The binder covers a patch near the N-terminus of a subunit of bacterial NADH-quinone oxidoreductase, where a short helix turns into a strand, together with a neighboring loop. It is a nanobody of 112 residues, numbered sequentially along its chain rather than by an antibody scheme. All structures here are computed, and every statement about binding rests on a prediction, not a measurement.

Target sequence: MMIIKDAIRERLGNKIIAWEEKSSRRVYFTVAKEDILEAARLLFKELGLRFAIASGADTTEALEILYHFSYDKNGEFYSVRVLLRDKAHPEIDSLARLFPGAEWIEREIWEMLGIKFKGHPNLKRLLLAEDWPEGNYPLRRESS

Starting nanobody: EVQLVESGGGLVQAGGSLRLSCVASGIASLSYGMAWYRQPPGNERDWVATINNVGTYYADSVKGRFTVSRDNAKNTLYLQMNSLEPEDTATYYCWDGYREIWGQGTLVTVSS

Predicted starting complex, target first:
Amino acid sequence: MMIIKDAIRERLGNKIIAWEEKSSRRVYFTVAKEDILEAARLLFKELGLRFAIASGADTTEALEILYHFSYDKNGEFYSVRVLLRDKAHPEIDSLARLFPGAEWIEREIWEMLGIKFKGHPNLKRLLLAEDWPEGNYPLRRESS
Amino acid sequence: EVQLVESGGGLVQAGGSLRLSCVASGIASLSYGMAWYRQPPGNERDWVATINNVGTYYADSVKGRFTVSRDNAKNTLYLQMNSLEPEDTATYYCWDGYREIWGQGTLVTVSS
């Protein structure tokens, strides 16, 4: 049986900005935004983890995206963190081409936080009304 | 603000050694990685070595010759470069993963 955390550290090693084991079954690790597609491809396509969900947040230092993956065979959970420090023009490659499950959540994150997902097949509003003001992102911090 | 200042570059003969330093101002984070990159003349910036809280990692071209280390008390990243070759000639850059910022670089020239 493959040890997932060992495979991740071997294959992504130098691209891991930070690695945190919250428990024996719960790992967070950070990669640069330029490496997210490689990280997600490794987890989903090569290691067989299931994409569970993503979330976005507007933190003091950056816009944050967490991509949550589950290895269902042993219940391990891996969260990939990306920080987007340019809050004026935040963008990152879309994961929707790797797995369709990303498409819906990326639309939600875009409309709530204004993060553009490059290459997304249908980046349109999902939850906000069509007359909602352009550039008004409900989950953004208005002051620091 | 965090700034990175590299030093220790210079001219060295092939087979020689140099030690580069990168001093980071501001808050250090022990859980975040730091790295060395280099940009040979007329070429793109290439990854050289990384130290993070998992371990140390090296590009194949420098394995066995270069050693990355850091002194967290001094907020300093080091690159020990041994058995230098003319192909190692480049501007060497420090990268900090906590802020994802670059230093201004230090030039290493290896003469044959």

In the starting model, binder G33 forms a backbone hydrogen bond with target I17, while binder Y32 and W95 pack on the same strand. From CDR2, N52 and N53 hydrogen bond to the target backbone, and V54 and Y57 lean on the helix. CDR3 reaches target R85. Mutations always refer to the binder, and each variant is compared with the parent sequence, the best design so far.

The first variant combines S31R, at a CDR1 serine that grazes target I17, A18 and W19, with N53D, at an asparagine bonded to the W19 backbone. The pair is predicted to strengthen binding and becomes the parent sequence. R31 finds no steady partner and D53 only brushes W19, but binder T50 and Y57 gain hydrogen bonds to the backbone of target N14 and R9. The benefit may therefore be indirect.

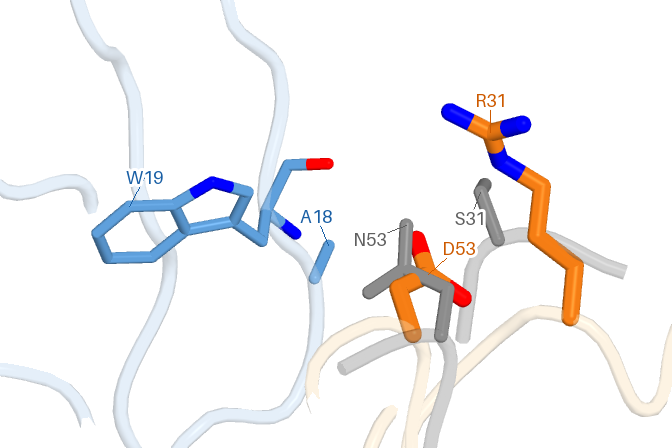
N53D and S31R near target A18 and W19, with old side chains in gray, new ones in orange and target residues in blue. The close-ups each come from a single predicted structure, whose polar contacts are dashed; only those that persist from model to model count as bonds in the text.

Next, V54F replaces a valine lying against target R9 and W19, and Y57N a tyrosine that covers G13 and N14 and bonds to R9. Computed binding goes down sharply, and the variant is discarded. No reliable pose emerges. Phenylalanine may fit poorly, or asparagine may be too small to cover the helix.

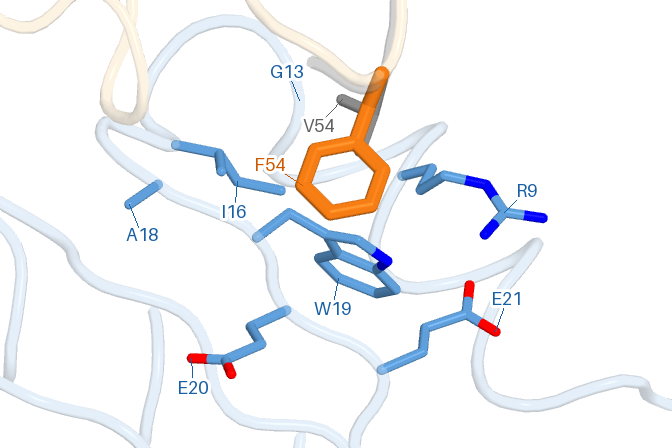
V54F laid onto the parent's pose, near target R9, I16 and W19.

D53Q and V54I lengthen the aspartate that brushes target W19 and the valine that contacts R9 and W19. This variant outperforms the parent sequence in silico, and both mutations are kept. Q53 restores the hydrogen bond to the W19 backbone, and I54 now reaches I16 as well. A longer polar arm and a slightly fuller nonpolar contact could both contribute.

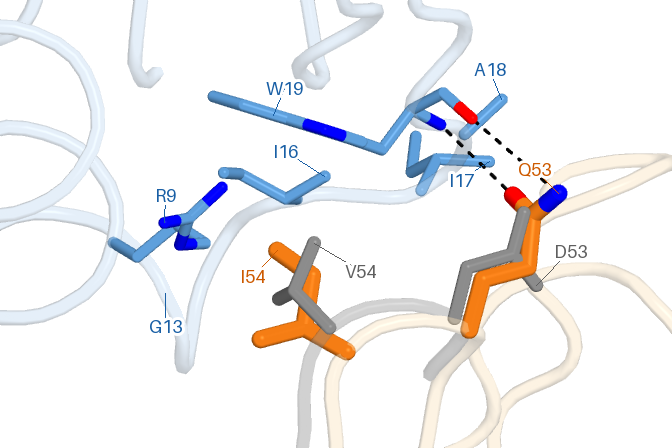
V54I and D53Q beside target R9, I16 and W19.

Y57R exchanges the tyrosine on the helix for arginine, while E100F removes a CDR3 glutamate close to the like charge of target E34. The combination is predicted to be severely damaging and is dropped. The model cannot place this binder with confidence. Any relief from repulsion seems outweighed, perhaps by losing the ring or by bringing a positive charge near target R9.

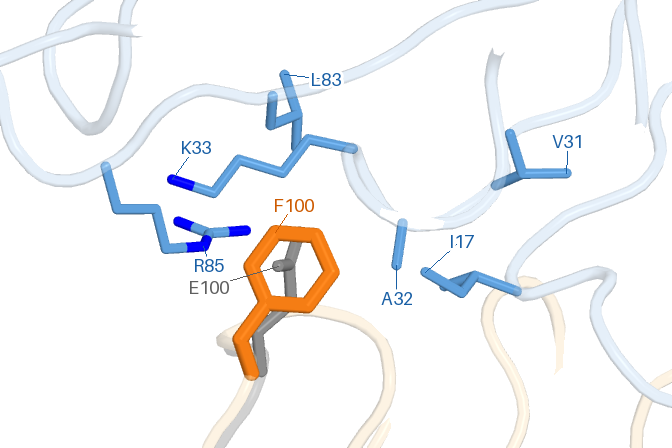
E100F laid onto the parent's pose, near target I17, L83 and R85.

In CDR3, G97F adds a ring to a glycine that just reaches target I17, and R99A trims an arginine whose backbone bonds to R85. The result is computed to be highly unfavorable, so the parent sequence stays. F97 packs on I17, but binder W95 loses its contact there and A99 has no lasting partner. The rigid ring may unsettle the loop, although the alanine could equally be responsible.

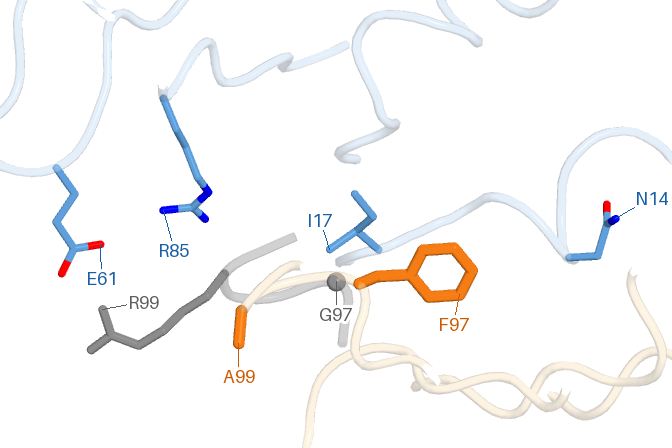
G97F and R99A with target N14, I17, E61 and R85.

T50D alters a threonine that packs on target N14 and bonds to its backbone, and Y57F removes the hydroxyl from the tyrosine bonded to R9. Together they are predicted to weaken binding greatly, and neither is retained. There is no dependable pose to inspect. A carboxylate beside backbone carbonyls would be costly, and the missing hydroxyl may add to the loss.

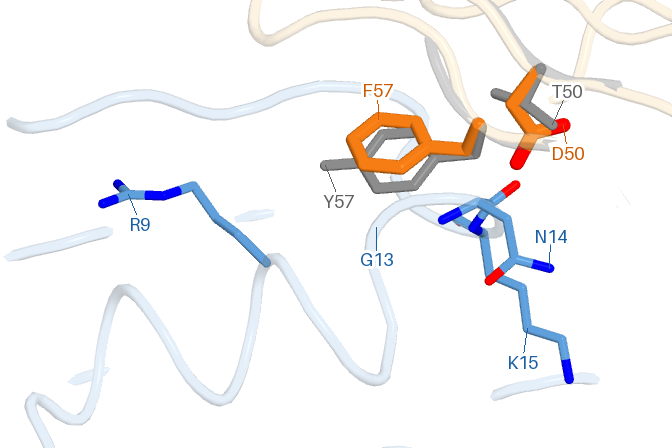
Y57F and T50D laid onto the parent's pose, near target R9, G13 and N14.

Y57A strips the ring from target G13 and N14, while G97R places a long side chain at the glycine near I17. This variant underperforms badly in silico and is set aside. R97 bonds to the N14 backbone and packs on I17, and binder Y98 gains contacts with I17, A18 and L83. However, A57 touches only N14, binder W47 and T50 lose interactions with that residue, and I54 leaves I16. The gains in CDR3 apparently cannot repay a looser hold on the helix.

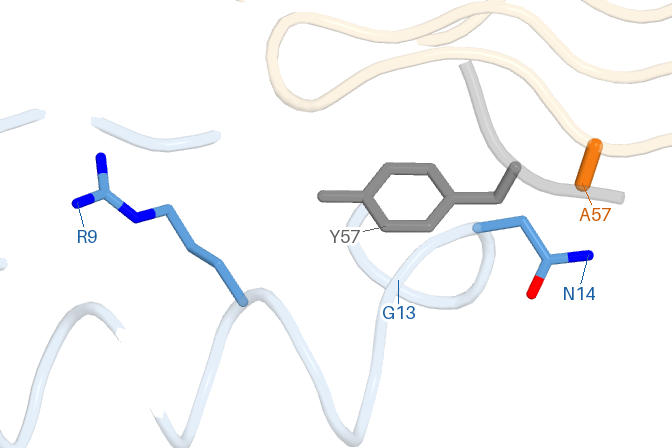
Y57A beside target R9, G13 and N14.

Another variant replaces two tyrosines, with Y32R at the one resting on target A18 and Y57T at the one on the helix. Computed binding falls steeply, and the parent sequence is unchanged. The pose is too uncertain to read, but each mutation removes a broad aromatic surface that plausibly suits these small target residues.

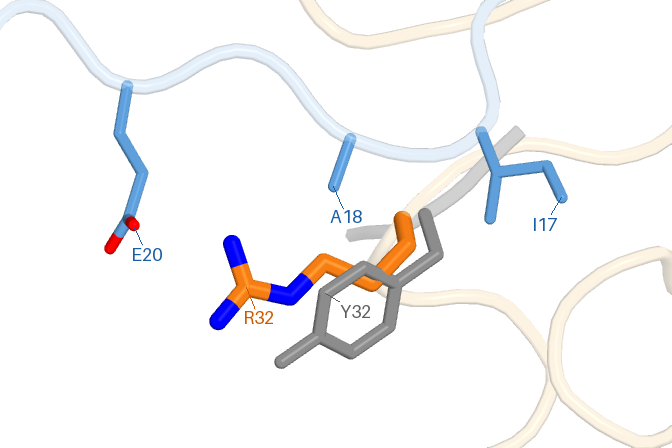
Y32R laid onto the parent's pose, near target I17, A18 and E20.

Y32F keeps the ring on target A18 without its hydroxyl, and Q53G deletes the side chain bonded to W19. The pair is computed to be strongly unfavorable and is not carried forward. F32 packs on both I17 and A18, whereas G53 makes no stable contact, binder T50 loses its bond to N14, and I54 slips off I16. This pattern suggests that glycine loosens CDR2, though the two mutations are not separated.

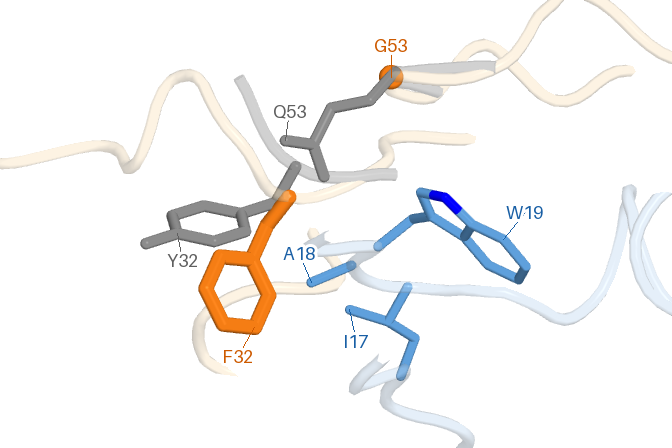
Y32F and Q53G along target I17, A18 and W19.

N52F and Q53L put nonpolar groups in place of amides that bond to the target backbone, N52 at G13 and I16 and Q53 at W19. They are predicted to be very damaging and are rejected. No credible pose is found. Neither new side chain can hydrogen bond, so the target's backbone groups would probably be buried without partners.

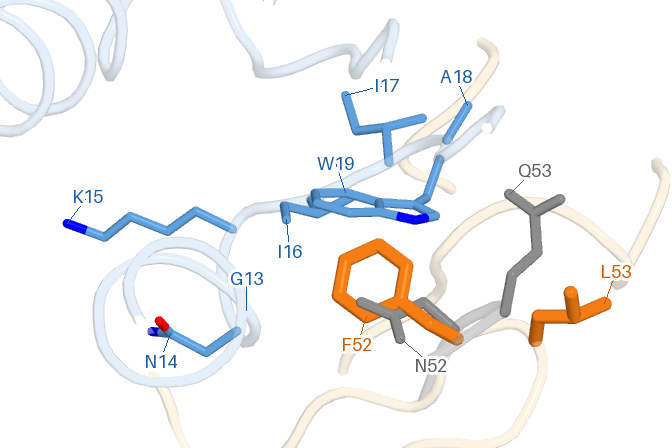
N52F and Q53L laid onto the parent's pose, near target G13, I16 and W19.

Y32L shrinks the contact with target A18, and I54Y enlarges the residue nestled among R9, I16 and W19. Computed binding goes down by a wide margin, so the parent sequence stands. The binder adopts a different pose, with L32 on target I53 and W104, and Y54 bonded to the G56 backbone and packed on E108, M112 and L139. As with phenylalanine earlier, a ring at position 54 may not suit the original site.

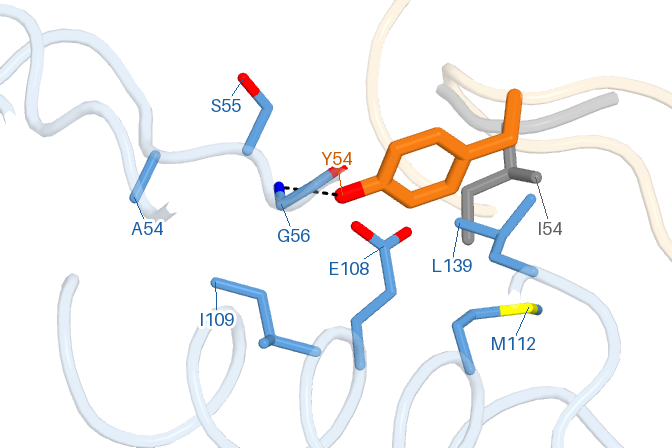
I54Y, with the old binder laid onto the new pose, near target G56, E108, M112 and L139.

G97M and R99Y revisit the glycine near target I17 and the arginine whose backbone bonds to R85. This pairing is predicted to be advantageous and becomes the parent sequence. M97 packs on K15 and I17, and binder Y98 gains I17 and L83, although W95 leaves I17 and Y99 only skims E61 and R85. Flexible and nonpolar, methionine can probably mold itself to I17 and the hydrocarbon stem of K15.

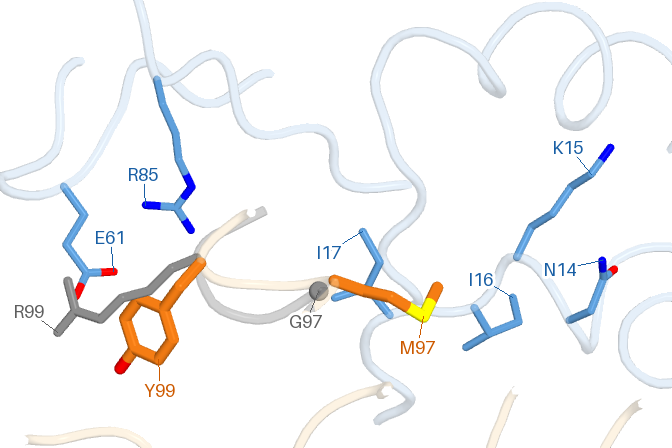
G97M and R99Y with target K15, I17, E61 and R85.

Y57H puts a smaller ring over target G13 and N14, and M97Q makes the side chain on K15 and I17 polar. The variant is predicted to weaken binding substantially and is abandoned. H57 keeps the helix contacts, and Q97 stays on I17 and bonds to the N14 backbone, but leaves K15. Binder T50 loses its bond to N14, Q53 its packing on W19, and I54 trades I16 for G13. Either mutation could cause this shift.

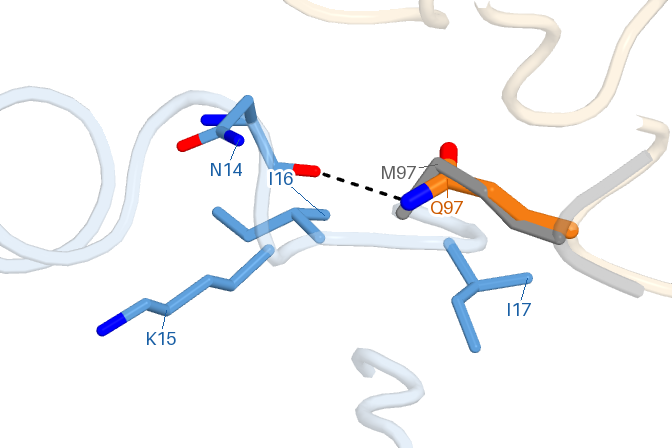
M97Q beside target N14, K15 and I17.

I54V and M97A shorten the side chains on target R9, I16 and W19 and on K15 and I17, respectively. The variant underperforms in silico, and the longer residues stay. V54 keeps the same partners, but A97 reaches only I17, and binder T50 loses its bond to N14. Reduced packing at position 97 is a likely cause.

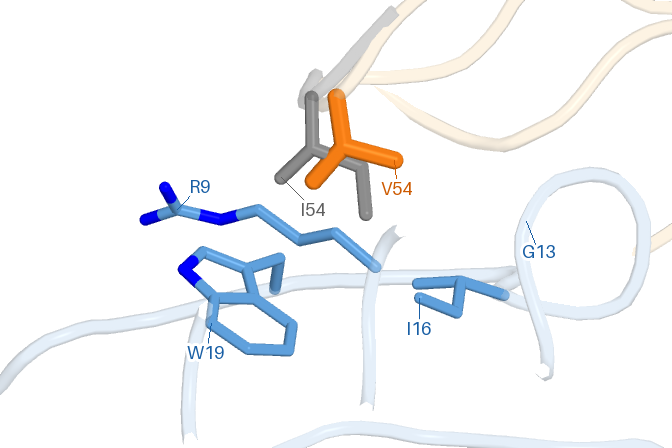
I54V among target R9, G13, I16 and W19.

I54V then accompanies Y99R, which restores arginine where tyrosine skims target E61 and R85. The pair is predicted to be tolerated, with little change in computed binding, and the parent sequence is retained. V54 loses I16, R99 only grazes R85, and binder T50 again loses its bond to N14. Since I54V and that lost bond are common to both shortened variants, the comparison points to methionine 97 as the more important feature, although no variant changes it alone.

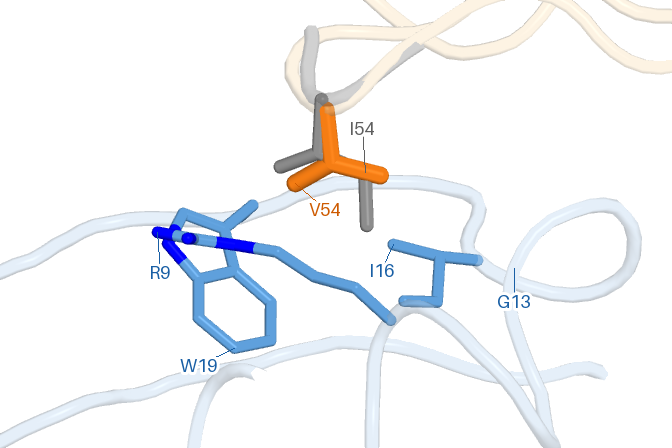
I54V with target R9, G13, I16 and W19.

The best design overall carries S31R, N53Q, V54I, G97M and R99Y. It far outperforms the starting nanobody in silico, and its interface is modelled with confidence.

Final nanobody: EVQLVESGGGLVQAGGSLRLSCVASGIASLRYGMAWYRQPPGNERDWVATINQIGTYYADSVKGRFTVSRDNAKNTLYLQMNSLEPEDTATYYCWDMYYEIWGQGTLVTVSS

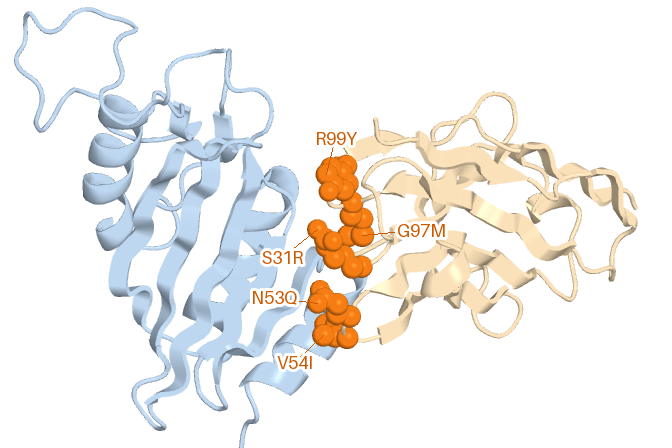
The final complex, with the target in pale blue, the binder in pale orange and side chains that differ from the start as orange spheres.

The predictions favor a binder that satisfies the exposed backbone from target G13 to W19, using the main chain of G33 and the neutral polar side chains of T50, N52 and Q53. Around these bonds they favor aromatic cover, with binder Y32 on A18, W47 on N14, Y57 on G13 and N14, and Y98 on I17 and L83, where it also bonds to E61 and R85. Position 54 suits isoleucine or valine, position 97 appears to suit a flexible nonpolar chain spanning K15 and I17, and position 99 accepts tyrosine or arginine.

They disfavor replacing Y57, placing rings at 54, introducing a carboxylate at 50, and removing the polar side chains at 52 and 53. Because every mutation was tested with a partner, these preferences are inferences, best supported where they recur, as at Y57.